A minibinder against a STAS/SEC14 domain-containing protein

The surface covered by the binder in this study lay on a STAS/SEC14 domain-containing protein from Polyangium, where short strands and their loops met one face of a helix. It mixed leucine side chains with polar and positively charged ones. The binder was a 68-residue miniprotein, and each round introduced one or two mutations into the running best. All structures and changes in binding were computed, and none was measured.

Target sequence: MSFILKSTPPPAPPSSGRASVVPPPGGLPAPRDTGRLASLSGGQGVLEGGVLDVSRWPLVVLVNHPRANEAQTEQFVKNLALVLRSRGGRFALLHDYRGTKELSPKQRKTMADHLAQNVEIYRRCSACAFVVDAAFPKGALTAIFWMSTPPYPYRMFPDVESAERWALGSLG

Starting binder sequence: SEAEEEIAKKYGVDLDKLKKAAKAAATDDPLEAVEFEPDAKKGDKTYELKLLLLVNKKGEVVDYSKVN

Predicted structure:
Amino acid sequence: MSFILKSTPPPAPPSSGRASVVPPPGGLPAPRDTGRLASLSGGQGVLEGGVLDVSRWPLVVLVNHPRANEAQTEQFVKNLALVLRSRGGRFALLHDYRGTKELSPKQRKTMADHLAQNVEIYRRCSACAFVVDAAFPKGALTAIFWMSTPPYPYRMFPDVESAERWALGSLG
Amino acid sequence: SEAEEEIAKKYGVDLDKLKKAAKAAATDDPLEAVEFEPDAKKGDKTYELKLLLLVNKKGEVVDYSKVN
């Protein structure tokens, strides 16, 4: 499933860049993929901490950058919260951790704090499917969820296809 | 708004341009997330800044996050 994104990126100030999405109000849908940095408001944002992709709403795809540092993780979850706040309705998460070999205690706490601070958002989450491989630090999700209990069911999967199928199935 | 004044002060962003961008971003939805790449200055230096703005129906910024 894909979302037609709402119009209305602001006009970008000329000297620092340009609008990432320029949809007409009440007219044509916003472009889904322009081949440039996709708008966080319109679809996909490539952040230093990972990829945040809402272009397939109500499936939300998060891809962890395996080498993200603690500040980049903090930035990522703050942007995630704002994007999820800007949208209504139920959603499912697909969170891709392939290649992630470490999650530091601070990163685990950042993720737990994010969940605790945004419980009202996450009550709209029907399920979270994690994609992990053999490198993934055992116990990392357990530690995060000990600190903050998610209001949604979650499971780990070895591949994107099975994770996606499970997550989408949760939406009914 | 307080978020708009904070952004202008913290990042050296032109408040009038920010307000204009926020008003242009407003829709009939209660909240809209939009990307904003202003001219940002610290002292005499311009630097790269990209923000994610959360804008209400009135065209006011109610929250924001640094993208870069």

Round 1 introduced E37D into the binder's first strand, where Glu37 had no lasting contact with the target. The mutation yielded a binder predicted to grip about as firmly as the starting design, which remained the running best. Asp37 also found no stable partner, although the binder shifted and its Asn68 gained a backbone hydrogen bond to target Gln75. Shortening an unengaged acidic side chain apparently cost little.

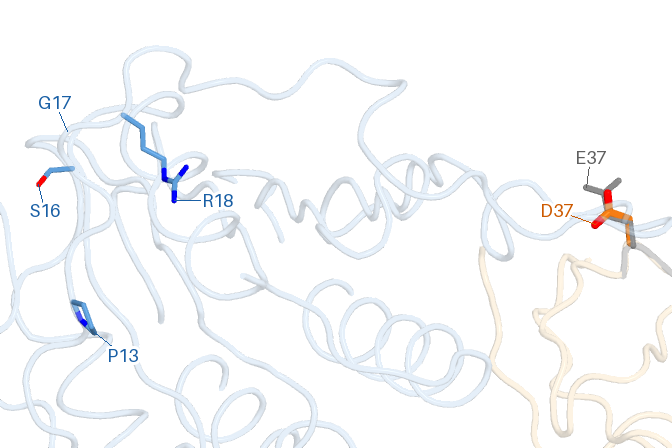
E37D near target Pro13, Ser16, Gly17 and Arg18, with the old side chain gray, the new one orange and target residues blue. The close-ups each come from a single predicted structure, whose polar contacts are dashed; only those that persist from model to model count as bonds in the text.

Round 2 tested Y64D in the third strand, where Tyr64 grazed target Lys78 and Leu82. Modeling suggested that the binder lost much of its affinity, and the mutation was discarded. The variant could not be placed reliably on the target. Such light contacts hardly explain the loss, so the aromatic ring may have supported the binder's own fold, a role ill suited to aspartate, which is small, charged and a poor strand former.

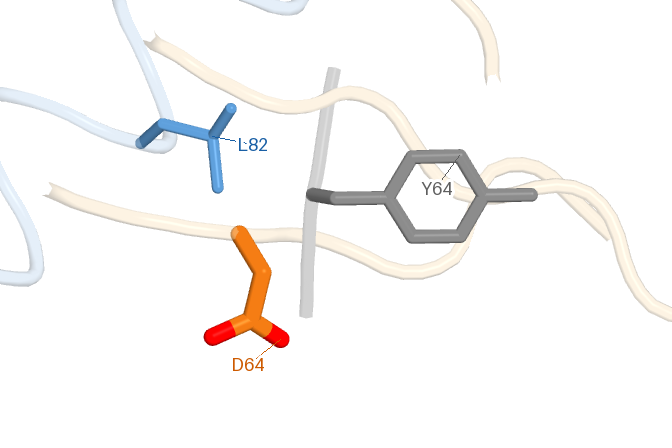
Y64D beside target Leu82.

Round 3 combined E32I/K66L. Binder Glu32 had brushed target Ser86, while Lys66 made backbone hydrogen bonds to target Gln75 and Asn79. What the pair did, in the prediction, was reduce binding, and it was dropped. In a shifted pose, Ile32 still only brushed Ser86, and Leu66 kept the bond to Asn79 but not to Gln75. Neither hydrophobic side chain found new packing that might have offset this, though their separate effects were unknown.

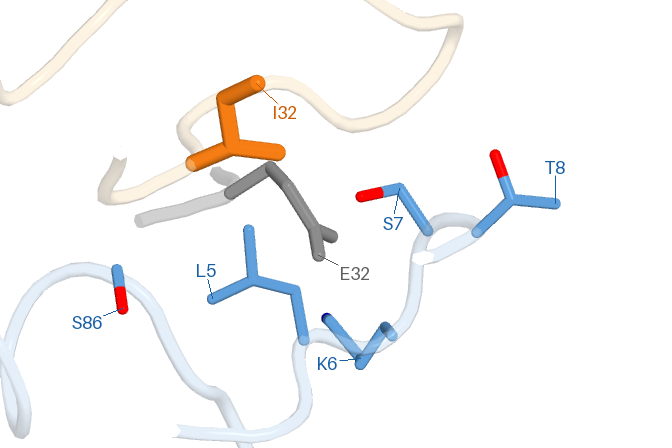
E32I with target Leu5, Lys6, Ser7, Thr8 and Ser86.

Round 4 made S65A in the third strand. Ser65 had rested against Lys78 and Asn79 of the target helix and hydrogen-bonded to the latter. With this mutation, affinity was expected to increase, and the variant became the running best. Ala65 gave up the hydrogen bond but kept the packing, and the binder resettled with its Phe36 against target Gly35. A hydroxyl must shed water to enter an interface, and here its bond may not have repaid that cost.

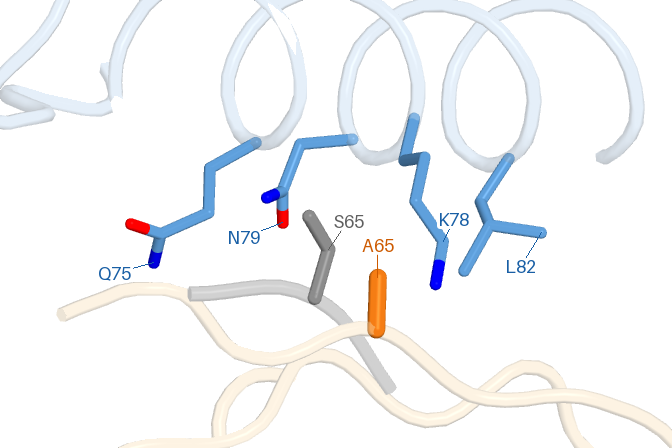
S65A among target Gln75, Lys78, Asn79 and Leu82.

Round 5 paired A25S/E37L. Ala25, in the binder's second helix, lay just within reach of target Leu37, and Glu37 now shared a main-chain hydrogen bond with target Arg36. When introduced into this binder, the pair severely impaired predicted binding and was not kept. The pose moved, and neither new residue held a contact. Loss of the strand pairing probably mattered, but either mutation could have caused it.

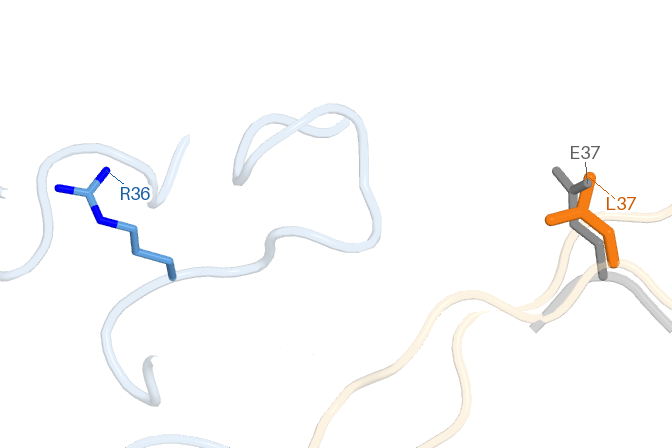
E37L beside target Arg36.

Round 6 tried E35D/L54Y. Binder Glu35 had paired its backbone with target Ala38 and leaned on Leu40, while binder Leu54, in the second strand, lay against target Arg85 and Ser86. The mutations yielded a binder predicted to grip far less firmly than the running best, which stood. No dependable pose emerged. Aspartate may have unsettled the paired strand, or tyrosine may have crowded the target helix.

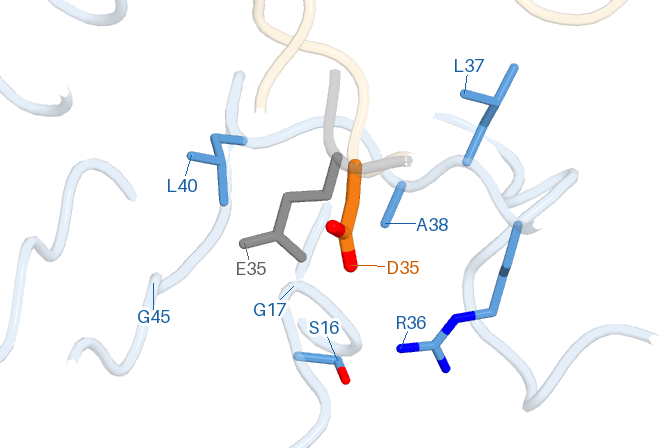
E35D, overlaid on the earlier design's pose, near target Arg36, Leu37, Ala38 and Leu40.

Round 7 introduced K17Y/E35M. Lys17, in the second helix, had no persistent target contact, and Glu35 met target Ala38 and Leu40 as before. Modeling suggested that the binder lost affinity, so the pair was set aside. Tyr17 hydrogen-bonded to the backbone of target Gly35, and Met35 kept the old contacts while adding packing against Ala38. As the pose shifted, binder Ala33 paired with the backbone of target Leu40, but binder Phe36 left Gly35. The added contacts do not explain the decline, although displacing Phe36 may have contributed.

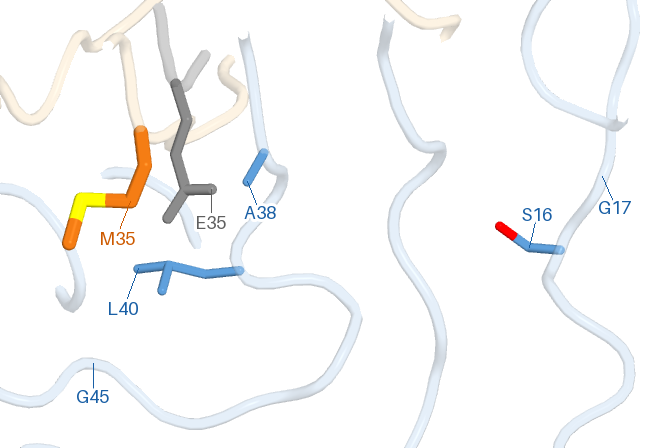
E35M near target Ala38, Leu40 and Gly45.

Round 8 brought in F36Y/V67A. Binder Phe36 had covered target Gly35 and Leu37, and Val67, in the binder's tail, lay against target Leu47 with a backbone hydrogen bond to Gln75. The computed effect was to boost binding, and both mutations joined S65A in the running best. Tyr36 retained the ring's contacts, extended them to target Thr34 and hydrogen-bonded to that residue's backbone. Ala67 only skimmed target Leu47, Gln75 and Asn79. The new hydroxyl offered a plausible explanation, but neither mutation was tested alone.

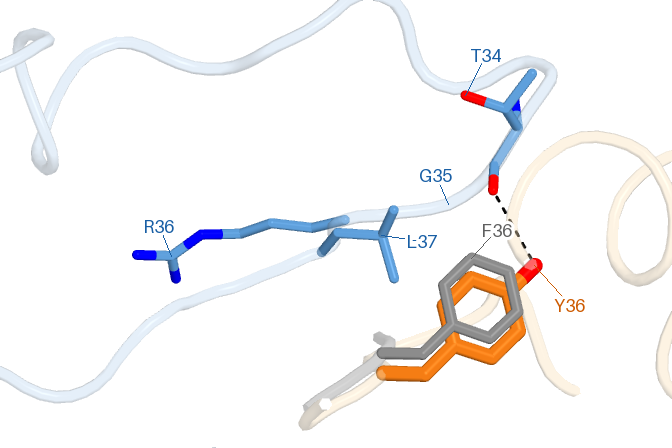
F36Y with target Thr34, Gly35, Arg36 and Leu37.

Round 9 examined L52S/D63A. Binder Leu52 had nestled against target Asn79 and Leu82, while binder Asp63 touched Leu82 and formed a salt bridge with target Arg85. With both replaced, affinity was expected to fall sharply, and the running best was unchanged. The model found no convincing arrangement of the complex. Hydrophobic cover and a charge pair had been removed together, and either loss might have loosened the hold on the helix.

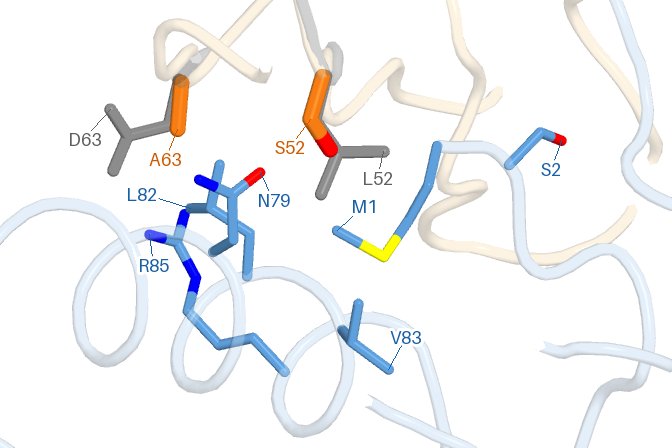
L52S/D63A, overlaid on the earlier design's pose, near target Asn79, Leu82, Val83 and Arg85.

Round 10 made L54I, at the leucine lying against target Arg85 and Ser86. Introduced on its own, it greatly impaired predicted binding and was rejected. The variant's position on the target was uncertain. Isoleucine matches leucine in size but branches closer to the backbone, which suggests that this site depended on shape as well as hydrophobicity.

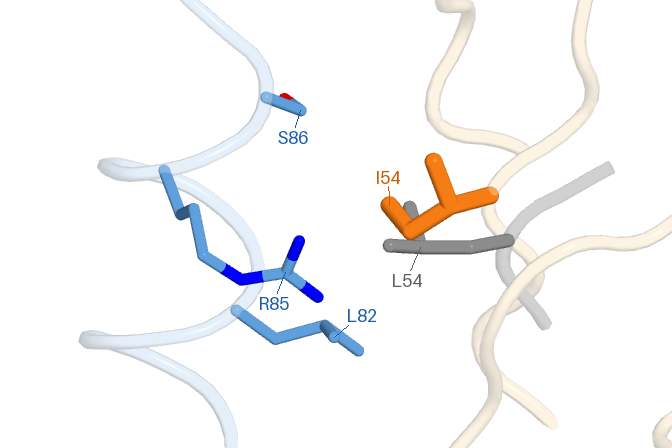
L54I with target Leu82, Arg85 and Ser86.

Round 11 turned to D63L, replacing the aspartate that touched target Leu82 and paired with Arg85. This yielded a binder expected to hold the target far more weakly than the running best, and it went no further. No trustworthy pose was obtained. Leucine could in principle have packed against Leu82 but could not complement the arginine, so the negative charge was probably important, consistent with round 9.

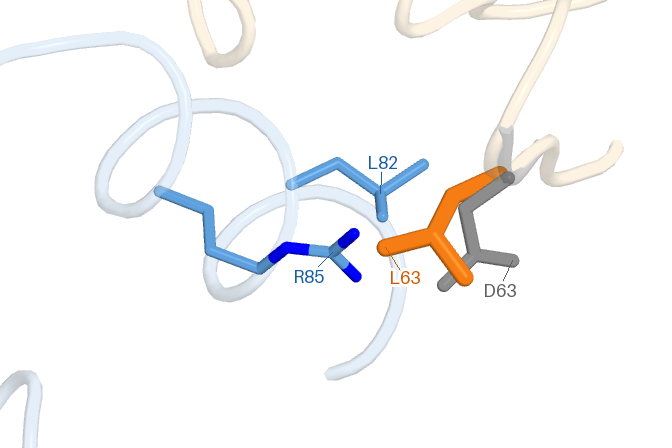
D63L, overlaid on the earlier design's pose, beside target Leu82 and Arg85.

Round 12 placed A24E in the second helix, where Ala24 had only grazed target Leu37. Modeling suggested that the binder gained affinity, and this variant became the running best. Glu24 itself made just glancing contact with target Arg32, Thr34 and Leu37. Elsewhere, binder Glu32 gained a hydrogen bond to target Ser41, and binder Glu37 settled against target Arg36. The benefit may have come from these indirect adjustments, or from placing a negative charge near the target's arginines.

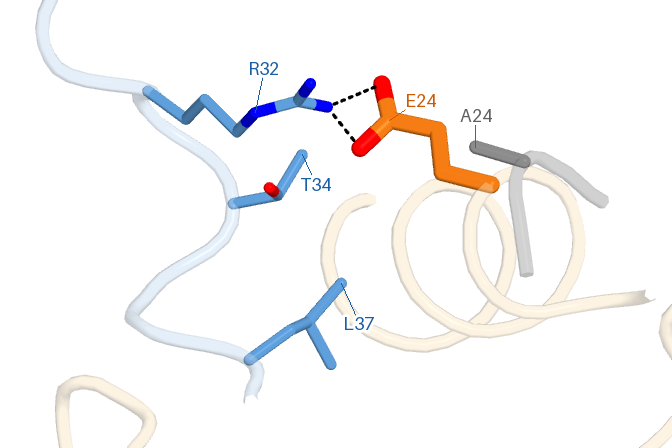
A24E near target Arg32, Thr34 and Leu37.

Round 13 tested Y36Q. Tyr36 had spanned target Thr34, Gly35 and Leu37 and bonded to the Thr34 backbone. What the mutation did was cut predicted binding drastically, so tyrosine stayed. Gln36 held no stable contact. In the altered pose, binder Glu35 and Ala65 gained packing against target Ser39 and Asn79, but binder Lys17, Lys20 and Ala21 lost theirs against target Asp33, Thr34 and Leu37, respectively. The ring seemed to help seat the target loop against the binder's helix, as a flexible amide could not.

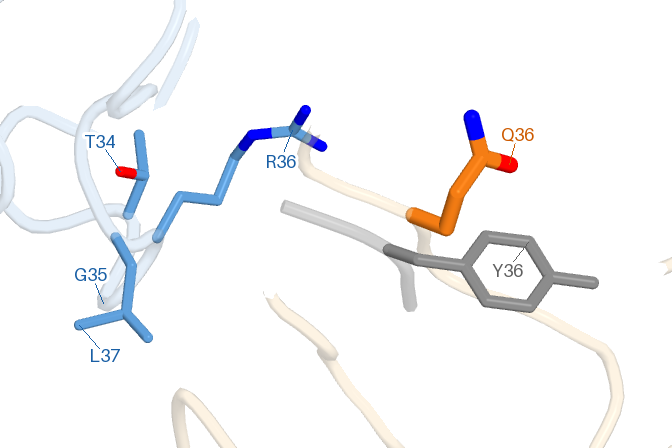
Y36Q with target Thr34, Gly35, Arg36 and Leu37.

Round 14 changed neighbors in the first strand with V34I/E35Q. Val34 had touched target Leu37, and Glu35 still engaged target Ala38 and Leu40. With these mutations, affinity was expected to decrease, and they were not retained. Ile34 reached target Ser39 as well as Leu37, and Gln35 preserved both the backbone bond and the packing. The contacts left the result unexplained, though lost charge or added bulk could have been responsible.

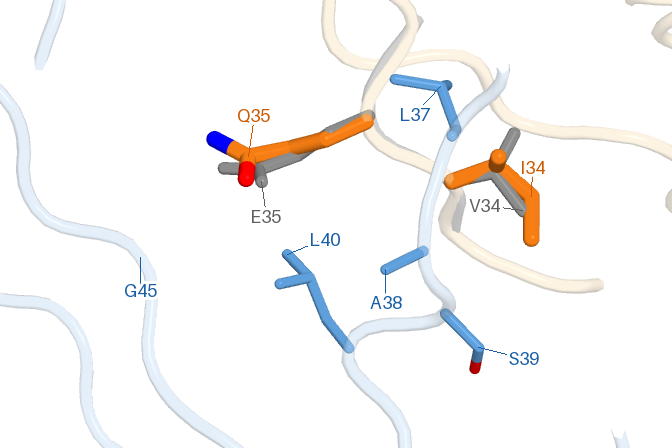
V34I/E35Q along target Leu37, Ala38, Ser39 and Leu40.

Round 15 made N68M at the binder's C-terminus, where Asn68 had a backbone hydrogen bond to target Gln75. In this binder, the mutation strongly impaired modeled binding and was discarded. Met68 only brushed target Val46, Leu47, Glu48 and Gln75, and the bond between binder Glu32 and target Ser41 also disappeared. The tail appeared to have traded a defined polar attachment for loose contact.

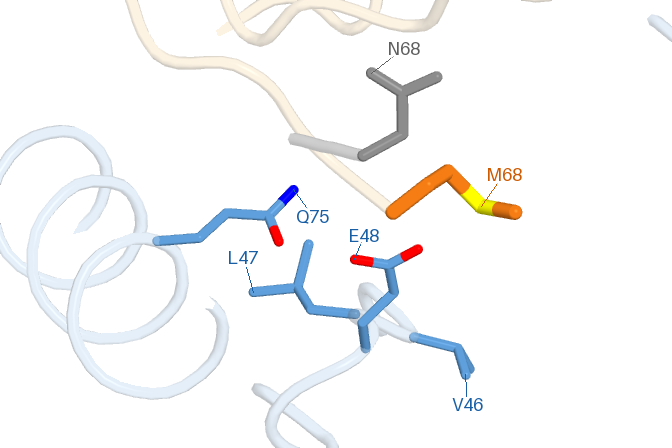
N68M near target Val46, Leu47, Glu48 and Gln75.

Round 16 combined E37A/L52M. Binder Glu37 by now met target Arg36 through backbone pairing, packing and a salt bridge, and binder Leu52 touched target Leu40, Asn79 and Leu82. The pair yielded a binder predicted to grip about as firmly as the running best, which was left in place. Ala37 kept only the backbone bond, while Met52 stayed on Leu40 and Leu82 and exchanged Asn79 for target Val83. The salt bridge seemed dispensable and methionine an adequate substitute, although opposing effects could have canceled.

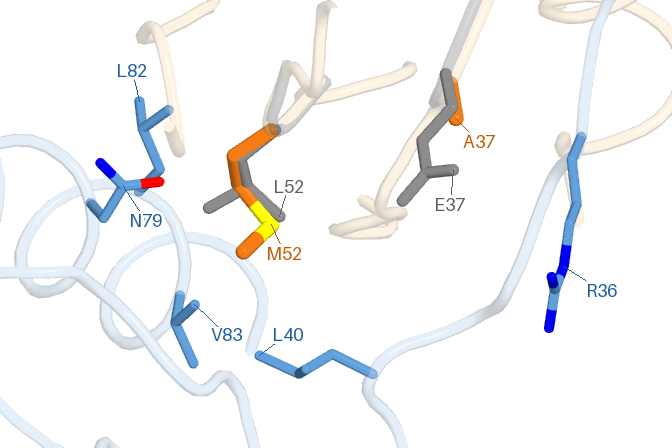
E37A/L52M with target Arg36, Leu40, Asn79, Leu82 and Val83.

Round 17 tried E35D/Y64I. Binder Glu35 had paired with target Ala38 and rested on Leu40, and binder Tyr64 lightly touched target Leu82. Modeling suggested a large loss of affinity, and neither mutation was adopted. The variant had no well-defined place on the target. Both positions had been altered in earlier variants with steep predicted losses, so the shorter acid, the missing ring or both may have been at fault.

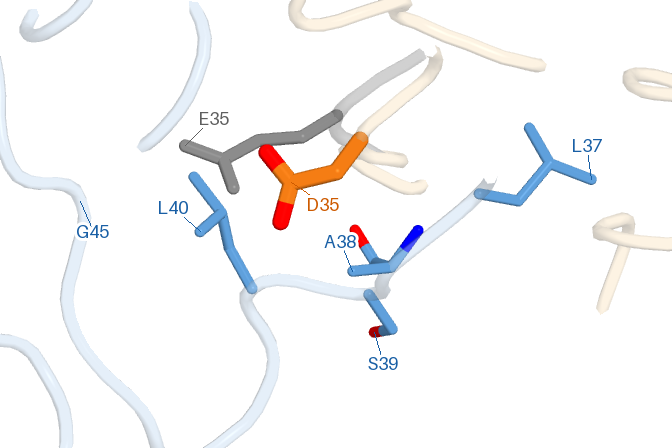
E35D, overlaid on the earlier design's pose, near target Leu37, Ala38, Ser39 and Leu40.

The best design overall was that of round 12, carrying A24E/F36Y/S65A/V67A. It was predicted to bind far better than the starting design, and its interface was modeled with confidence.

Final binder sequence: SEAEEEIAKKYGVDLDKLKKAAKEAATDDPLEAVEYEPDAKKGDKTYELKLLLLVNKKGEVVDYAKAN

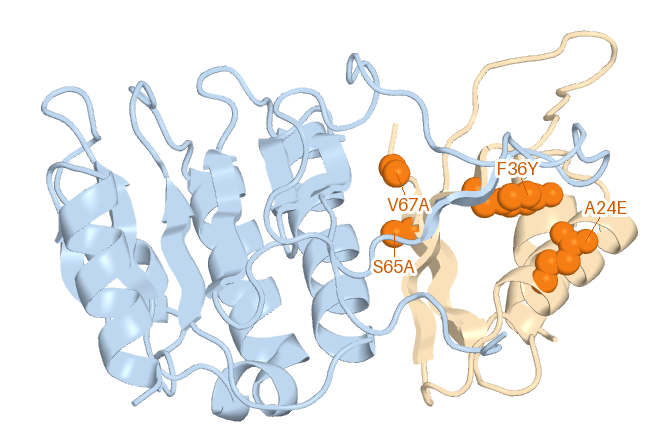
The final complex, with the target pale blue, the binder pale orange and side chains that differ from the start shown as orange spheres.

The predictions favored a binder that held two adjoining parts of this target. Along the target's strand and loops, binder residues 33, 35 and 37 paired their backbones with target Leu40, Ala38 and Arg36. An aromatic ring was preferred at binder position 36, where tyrosine could also bond to the backbone of target Thr34. Glutamate suited position 24 in the nearby binder helix, and it was the safest choice at 35, although every replacement there came with a second mutation.

Against the target helix, the predictions favored leucine at binder position 54, leucine or perhaps methionine at 52, a small alanine at 65 and aspartate at 63 opposite target Arg85. They also favored keeping the binder's Tyr64 and Asn68, despite their modest contacts. The changes to avoid were branching near the backbone at 54, removing the charge at 63, losing the ring at 36 or 64, and replacing polar residues with hydrophobic ones that found no snug place on the target.